Designing a minibinder against a DUF488 family protein

An exposed β-strand poses a mixed chemical problem. Its backbone needs hydrogen-bond partners, while the greasy and charged side chains around it differ in how well they tolerate being hidden from water. Such a surface is the site here, on a DUF488 family protein from Ktedonobacterales.

Target sequence: MFLEASVYQVKQVPIEERKARYGLLVLVMRGWPRGIPRSLIHMWIKDAGPSLETLTALRQGLLSFEEFEGRYETELREQQSCVVKSYVKLSASSDERVVVEQLHDGSPLSYLWQLERLHSKVTLLCWEQQPPCHRYLLLRWLSAPLKLETN

Starting binder, 92 residues: MSSKYILKFKGKDGELNFSLKDSKVSKEEVKKELEKEGVDAEKAFKLLSKHNLIITLESKNEKKFKENPLKIIFKRIVAGVEFLKKFGLDNQ

Co-folded model of the target and the binder:
């Protein structure tokens, strides 16, 4: 099941409660949100957010929201690969960490559907505490009854 | 896209890149080090190669650039395998 939250809402939840409430925590922003430790996020998929070009065009008033929504959906469905990033700490006492970048041979949507098949809860994360936010569009498209149909 | 395994080390003096294909450290040396530490190297390589991973070690301490290259590669391979296991990707 896909869920959504703000990273700032998750930060306020005790660490031991996060797995039960949110399951897998997936950041779907192009940039890293301020004040969020790397340990809060399980996976970072920049390519699951709107491109910087599309975001910039919206902010500059060059796109209606309908045009933005259409471009964002097209970007998600037409990407042939995406990068999934995770920060792995080798031991609790080490200041070392390992950055794992997985090159997925498919769209961000295909990767997220794979995660849903493997995990009972997958939570899409952005910084915005209230709508509007692209995570609500992404959630709608991932949860649509027709996501498995080909016509 | 062909599966590959790429290792990177990042530190104060810049990014240090290792690839099993481009590394000064042979696959057999890496295999020996893994097996010495109790890791099934062939199983690890096979699993990692399915996922096209780039694995970079980050440290605040400059001394990590002076660490034995085999130990750095070992840490990254183990971290890659643990990433796949933690998120259920090792059985796909």
């Amino acid at each position: 099941m896909f869920l959504e939250a703000s990273v700032y809402q998750v930060k306020q939840v005790p660490i031991e409660e996060r797995k039960a409430r949110y399951g897998l925590l997936v950041l779907v922003m192009r940039g890293w949100p301020r004040g969020i430790p790397r340990s809060l996020i399980h996976m970072w998929i920049k390519d699951a957010g709107p491109s910087l070009e599309t975001l910039t065009a919206l902010r500059q008033g060059l796109l209606s929201f309908e045009e933005f929504e259409g471009r964002y959906e097209t970007e998600l469905r037409e990407q042939q690969s995406c990068v999934v990033k995770s920060y792995v700490k080798l031991s609790a006492s080490s200041d070392e960490r390992v950055v794992v970048e997985q090159l997925h041979d498919g769209s961000p949507l295909s990767y997220l559907w794979q995660l849903e098949r493997l995990h009972s809860k997958v939570t899409l994360l952005c910084w915005e505490q209230q709508p509007p936010c692209h995570r609500y569009l992404l959630l709608r498209w991932l949860s649509a009854p027709l996501k498995l149909e080909t016509n | 896209m062909s599966s590959k395994y790429i290792l990177k080390f990042k530190g104060k003096d810049g990014e240090l890149n290792f690839s099993l294909k481009d590394s000064k450290v042979s696959k057999e040396e890496v295999k020996k080090e893994l097996e010495k530490e109790g890791v099934d190297a062939e199983k690890a390589f096979k699993l990692l190669s399915k996922h096209n991973l780039i694995i970079t070690l980050e440290s605040k301490n400059e001394k990590k650039f002076k660490e034995n290259p085999l130990k750095i590669i070992f840490k990254r391979i183990v971290a890659g395998v643990e990433f796949l296991k933690k998120f259920g990707l090792d059985n796909q």

Every structure and binding outcome below is a computer prediction, not a measurement.

At the start, the binder's third strand pairs with the target strand running from Arg97 to Leu103, and its third helix lies against the neighbouring surface. Each round makes substitutions in the working design, meaning the best binder so far, and is compared with it.

1. Problem: What does R76A/A79E do in the binder's third helix? Solution: Predicted affinity increases, and this becomes the working design. Position 76 has no lasting target contact as either Arg or Ala. Glu79 keeps alanine's contact with target Val98 and also reaches Leu90, although salt bridges from binder Glu58 to target Arg97 and binder Lys75 to target Glu96 disappear. The longer side chain may cover more nonpolar surface, but neither substitution is tested alone.

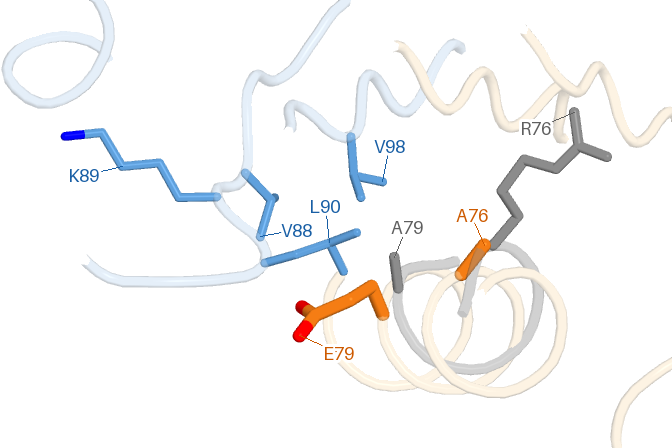
R76A/A79E near target Val88, Lys89, Leu90 and Val98, with old side chains gray, new ones orange and target residues blue. Dashes in these pictures mark polar contacts in a single prediction; only those that persist from model to model count as bonds in the text.

2. Problem: How does the binder respond to T56K/F83V, in the third strand and third helix? Solution: It is expected to be a much weaker binder. Lys56 retains the backbone hydrogen bond to target Val99 and adds a salt bridge to Glu101. However, Phe83 rests on target Met43, Ser86 and Val100, whereas Val83 reaches only Val100. Lost ring packing plausibly outweighs the new charge pair, though the substitutions are not separated.

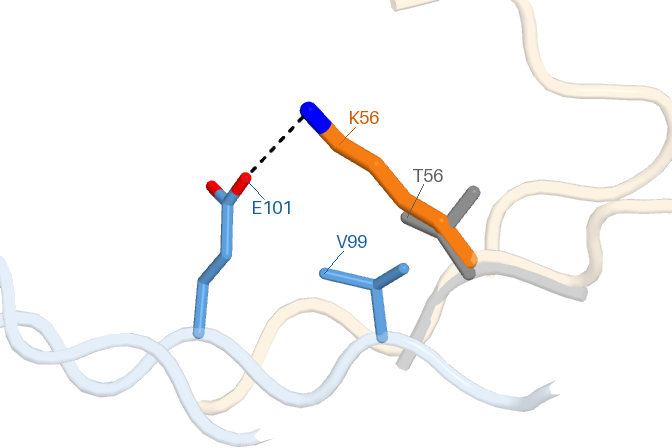
T56K beside target Val99 and Glu101.

3. Problem: What follows from E58W in the third strand? Solution: Predicted affinity is essentially unchanged, and the working design stays. Glu58 and Trp58 make the same backbone hydrogen bond with target Arg97, and the indole finds no steady packing partner. This position appears to contribute mainly through its backbone.

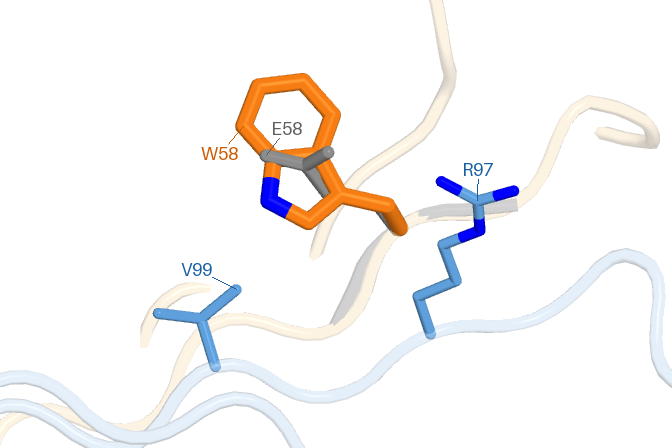
E58W beside target Arg97 and Val99.

4. Problem: How does F87L, in the third helix, compare? Solution: It scores far below the working design. Phe87 lies against target Leu24, His42 and Met43, and its backbone hydrogen-bonds to His119. Leu87 keeps Leu24 and Met43 but loses both histidines, while binder Gln92 leaves target Leu118. Leucine is also greasy, so the result suggests that the ring's size and flat shape matter.

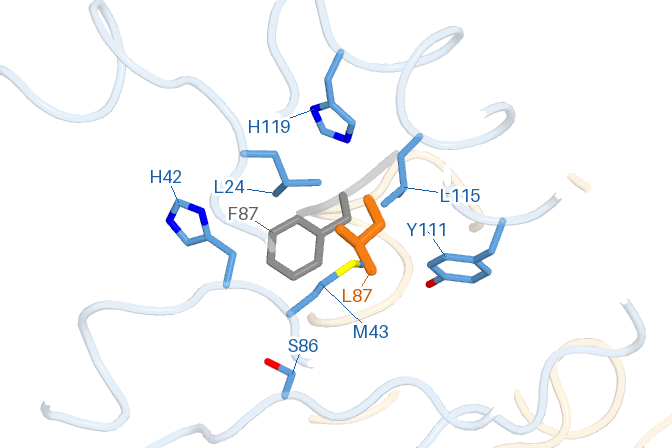
F87L among target Leu24, His42, Met43 and His119.

5. Problem: What happens with F87R at the same position? Solution: Predicted affinity decreases sharply. Arg87 gives up the phenylalanine's partners, instead hydrogen-bonding to target Tyr111 and Gln114 and leaning on Tyr111. Binder Asn52 and Ile54 also lose contact with target Leu103. A charged group probably suits the patch around target Leu24 and Met43 poorly, and the new polar bonds do not make up for leaving it.

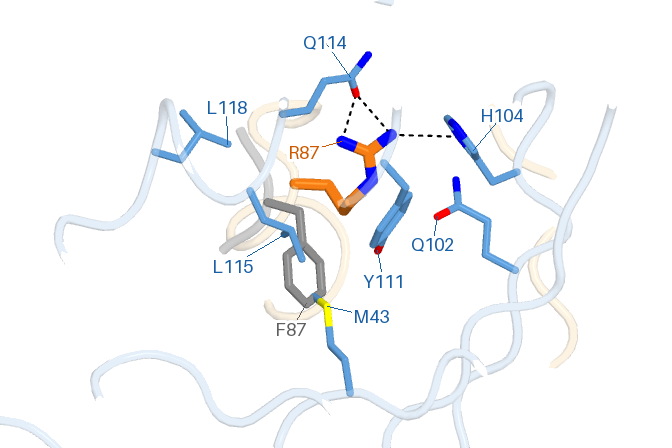
F87R near target Met43, Tyr111 and Gln114, with the old binder overlaid on the new pose.

6. Problem: Where does I54K/F83A, in the third strand and third helix, leave the design? Solution: A far weaker binder is expected. Lys54 keeps the backbone bond to target Glu101 and forms a salt bridge with it, but loses isoleucine's packing on Leu103. Ala83 only grazes target Val88, leaving behind Met43, Ser86 and Val100. Binder Asn52 also parts from target Leu103. As in round 2, a new salt bridge accompanies lost nonpolar contact, and the blame cannot be divided.

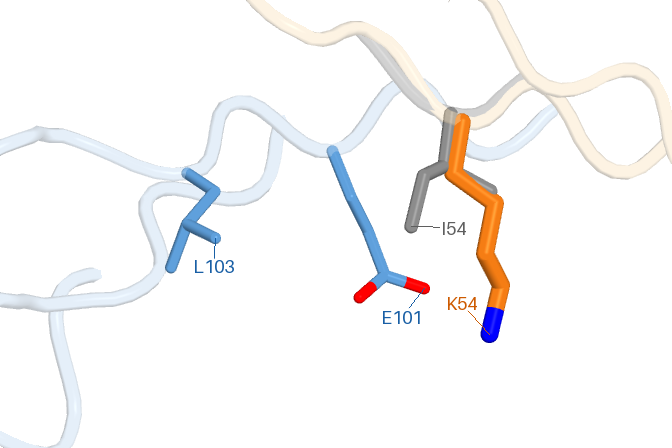
I54K beside target Glu101 and Leu103.

7. Problem: What is the effect of L57M/F87P, again in the third strand and third helix? Solution: The variant scores below the working design. The binder shifts, and Met57 meets target Val98 where Leu57 met Leu90. Pro87 holds none of the phenylalanine's contacts, and proline, lacking a backbone NH, may also disturb the helix. Binder Ile55 and Phe83 gain contacts with target Val100 and Gln102, respectively, but it is unclear why the drop is smaller than with Leu87 or Arg87.

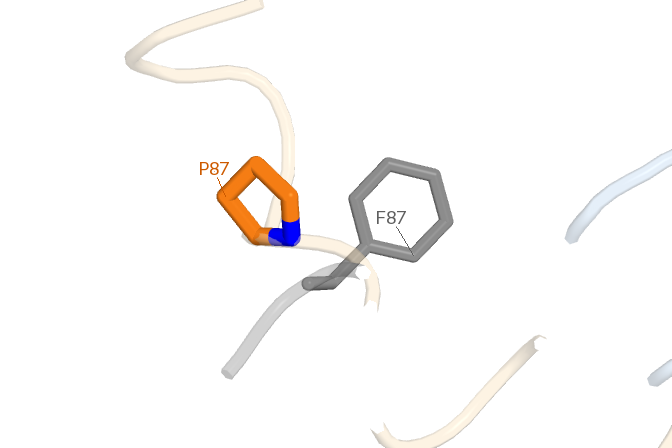
F87P, with the old binder overlaid on the new pose and no target residue near enough to draw.

8. Problem: How do the loop substitutions H51S/L89Y fare? Solution: Predicted affinity decreases steeply. His51 brushes target Gln102 and Leu103, and Ser51 only Gln102. Binder Tyr89 trades leucine's light contacts with target Met43, Gln102, Tyr111, Gln114 and Leu118 for a hydrogen bond to Gln102. Meanwhile, binder Phe87 loses target Leu24, and binder Asn52 and Ile54 stop packing on Leu103. Either substitution might be unsettling its neighbours.

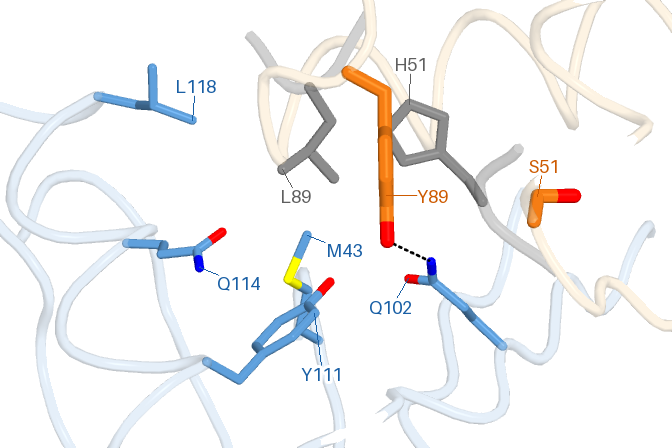
H51S/L89Y, with target Met43, Gln102, Tyr111, Gln114 and Leu118.

9. Problem: What comes of N52M/S59R, at opposite ends of the third strand? Solution: The pair scores about level with the working design and is not kept. Met52 reproduces asparagine's backbone bond and packing with target Leu103. Arg59 touches target Glu96 as serine does and adds a salt bridge. Nearby, binder Lys63 pairs with target Asp95, but binder Lys60 approaches the like-charged target Arg97. These effects may cancel, or simply be small in water.

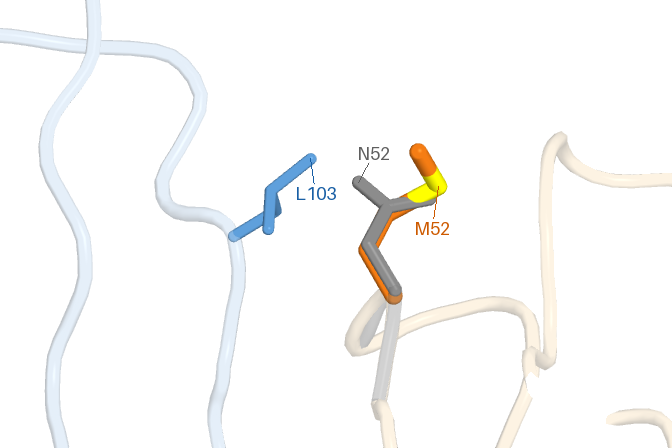
N52M beside target Leu103.

10. Problem: What does I72A/L89P do in the third helix and the loop after it? Solution: The result is expected to be a weaker binder. Ala72 loses isoleucine's faint contact with target Glu96. Binder Pro89 settles against target Tyr111 and Gln114, which leucine only skims. However, binder Phe87 loses its backbone bond to target His119, binder Gln92 leaves target Leu118, and binder Ile54 slips off target Leu103. Proline may constrain the loop awkwardly, although Ala72 could also contribute.

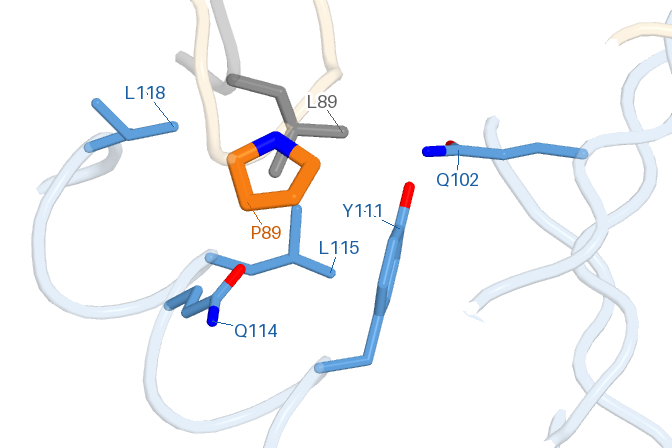
L89P near target Tyr111, Gln114 and Leu118, with the old binder overlaid on the new pose.

11. Problem: How does T56W/G80M, in the third strand and third helix, turn out? Solution: It scores far below the working design. Before the change, Thr56 bonds to the backbone of target Val99 and Gly80 has no regular target partner. Afterwards the binder cannot be placed reliably, so there are no new contacts to interpret. Added bulk might crowd the interface or the binder's own fold.

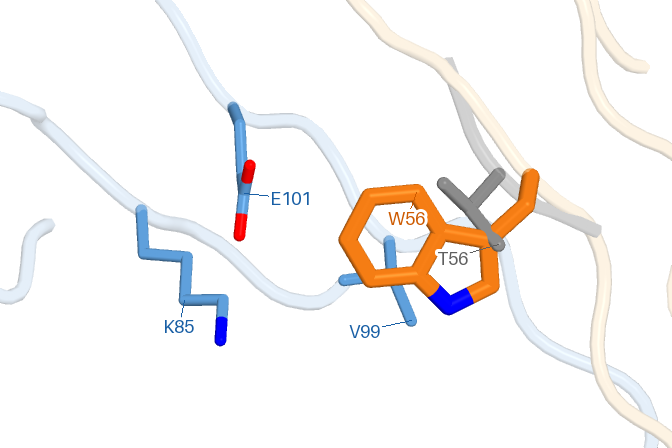
T56W near target Lys85, Val99 and Glu101.

12. Problem: What does N52M do on its own? Solution: Predicted affinity holds steady, and the working design is unchanged. Like Asn52, Met52 packs against target Leu103 and bonds to its backbone, so a greasier side chain seems to add nothing here. Together with round 9, this suggests that S59R also has little net effect.

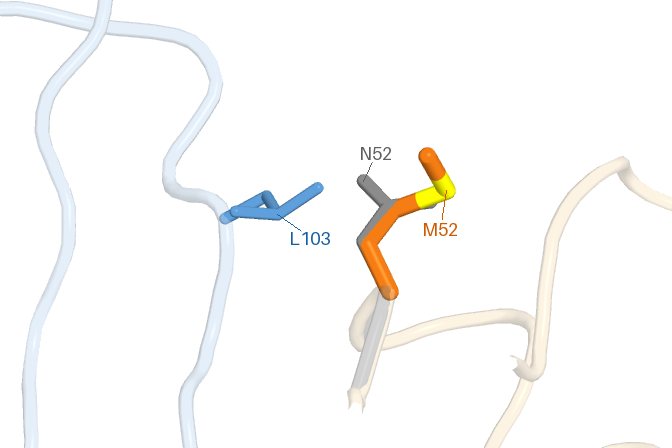
N52M alone, next to target Leu103.

13. Problem: What results from K75L in the third helix? Solution: This is expected to be a stronger binder, and it becomes the working design. Lys75 packs against target Leu90, whereas Leu75 only just reaches Glu96, so its own contacts do not explain the gain. Elsewhere, binder Ile55 packs on target Val100 and binder Glu79 gains packing and a salt bridge with target Lys89, though binder Gln92 leaves target Leu118. Removing a positive charge one helical turn away may free Glu79 to engage the target.

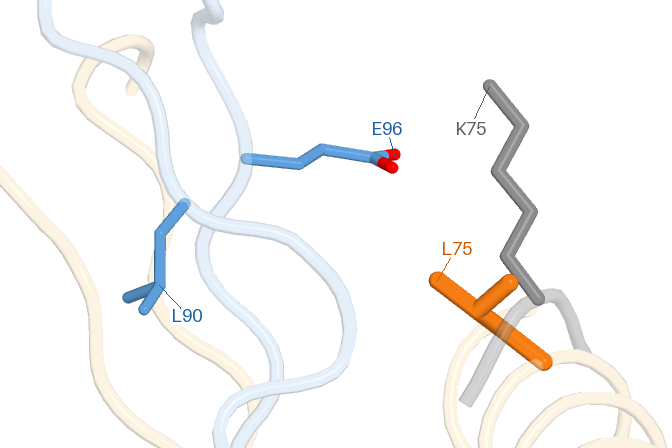
K75L near target Leu90 and Glu96.

14. Problem: How does N52E/L57V, in the third strand, compare? Solution: Predicted affinity increases, and both substitutions are carried forward. Glu52 keeps the backbone bond to target Leu103 and restores packing that Asn52 no longer makes. Val57 lightly touches target Glu96, Arg97 and Val98, where Leu57 presses on Val98. Binder Leu75 now packs against target Glu96 and Val98. Valine favours strands and may leave room for Leu75, but neither substitution can be credited alone.

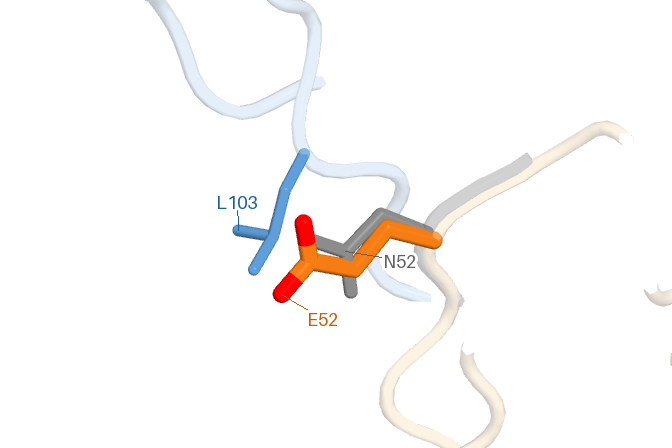
N52E beside target Leu103.

15. Problem: What does F87Y change in the third helix? Solution: It scores on a par with the working design, which retains Phe87. Tyr87 preserves the packing on target Leu24, His42 and Met43 and the backbone bond to His119, and also rests against His119. Alongside Leu, Arg and Pro, this points to the aromatic ring as the useful feature, with the hydroxyl merely tolerated.

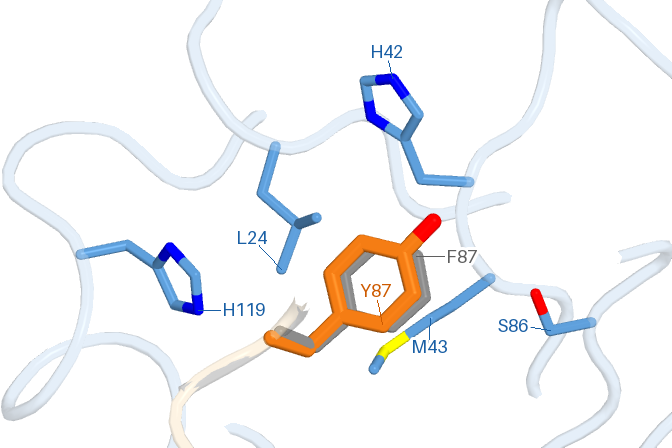
F87Y among target Leu24, His42, Met43, Ser86 and His119.

16. Problem: What is the effect of K60Q/N61D in the loop after the third strand? Solution: Predicted affinity decreases. Lys60 makes a backbone hydrogen bond with target Asp95 and Asn61 grazes it, but neither replacement stays in contact. Binder Leu53, Ile54 and Phe65 also lose packing on target Val100, Leu103 and Glu96, respectively. The pair makes the loop more negative, which plausibly disfavours its approach to target Asp95 and Glu96.

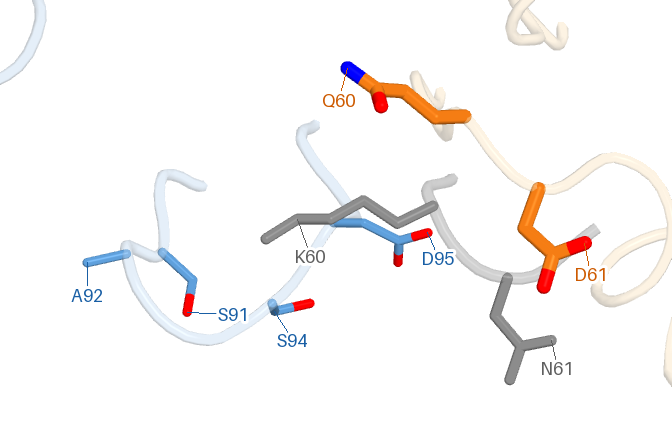
K60Q/N61D near target Ser91, Ala92, Ser94 and Asp95.

17. Problem: How does L53A/E79D, in the third strand and third helix, fare? Solution: It scores far below the working design. Leu53 packs against target Val100 and Gln102, while Ala53 just brushes Glu101. Asp79 forms a salt bridge with target Lys89 but lacks glutamate's packing on Lys89 and Val98. The backbone bond to target Leu103 also moves from binder Glu52 to His51. Both side chains are shorter, so lost packing is a likely cause, though their shares are unknown.

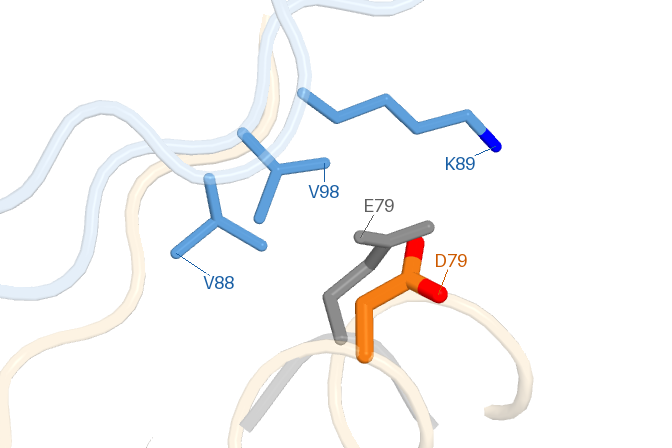
E79D near target Val88, Lys89 and Val98.

The best design overall comes from round 14 and carries N52E/L57V/K75L/R76A/A79E. It is expected to be a far stronger binder than the starting design, and its interface is modelled with confidence.

Final binder: MSSKYILKFKGKDGELNFSLKDSKVSKEEVKKELEKEGVDAEKAFKLLSKHELIITVESKNEKKFKENPLKIIFLAIVEGVEFLKKFGLDNQ

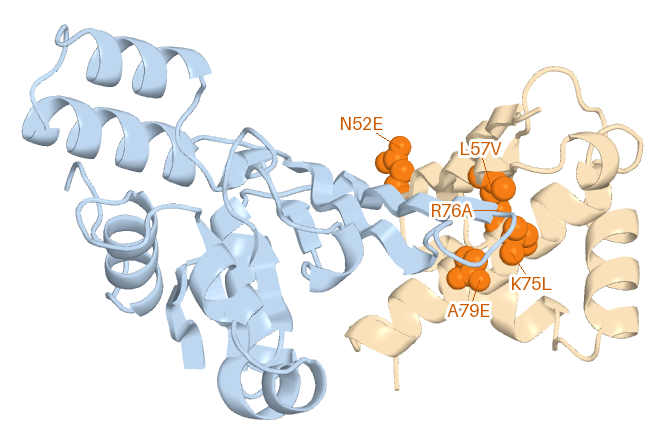
The whole final complex, with the target pale blue, the binder pale orange and side chains that differ from the start as orange spheres.

What does this target want from a binder? The predictions favour a paired strand, with binder positions 52, 54, 56, 58 and 60 making backbone bonds to target Leu103, Glu101, Val99, Arg97 and Asp95, in that order. Positions 52 and 58 accept quite different side chains. Nonpolar Leu53 and Ile55 cover target Val100, and binder Ile54 covers target Leu103.

On the helix, the clearest preference is for Phe or Tyr at 87, against target Leu24, His42 and Met43. Binder Phe83, spanning target Met43, Ser86, Val88, Val100 and Gln102, also appears important, although it is only changed in pairs. Leucine is favoured over lysine at 75, and the best design has Glu79 reaching target Lys89 and Val98.

The predictions argue against non-aromatic residues at 87 and against trading packing for a salt bridge. On the evidence of paired substitutions, they also discourage shrinking 53 or 83, adding bulk at 56 and 80 together, putting Tyr or Pro at binder position 89, and making the loop at 60 and 61 more acidic.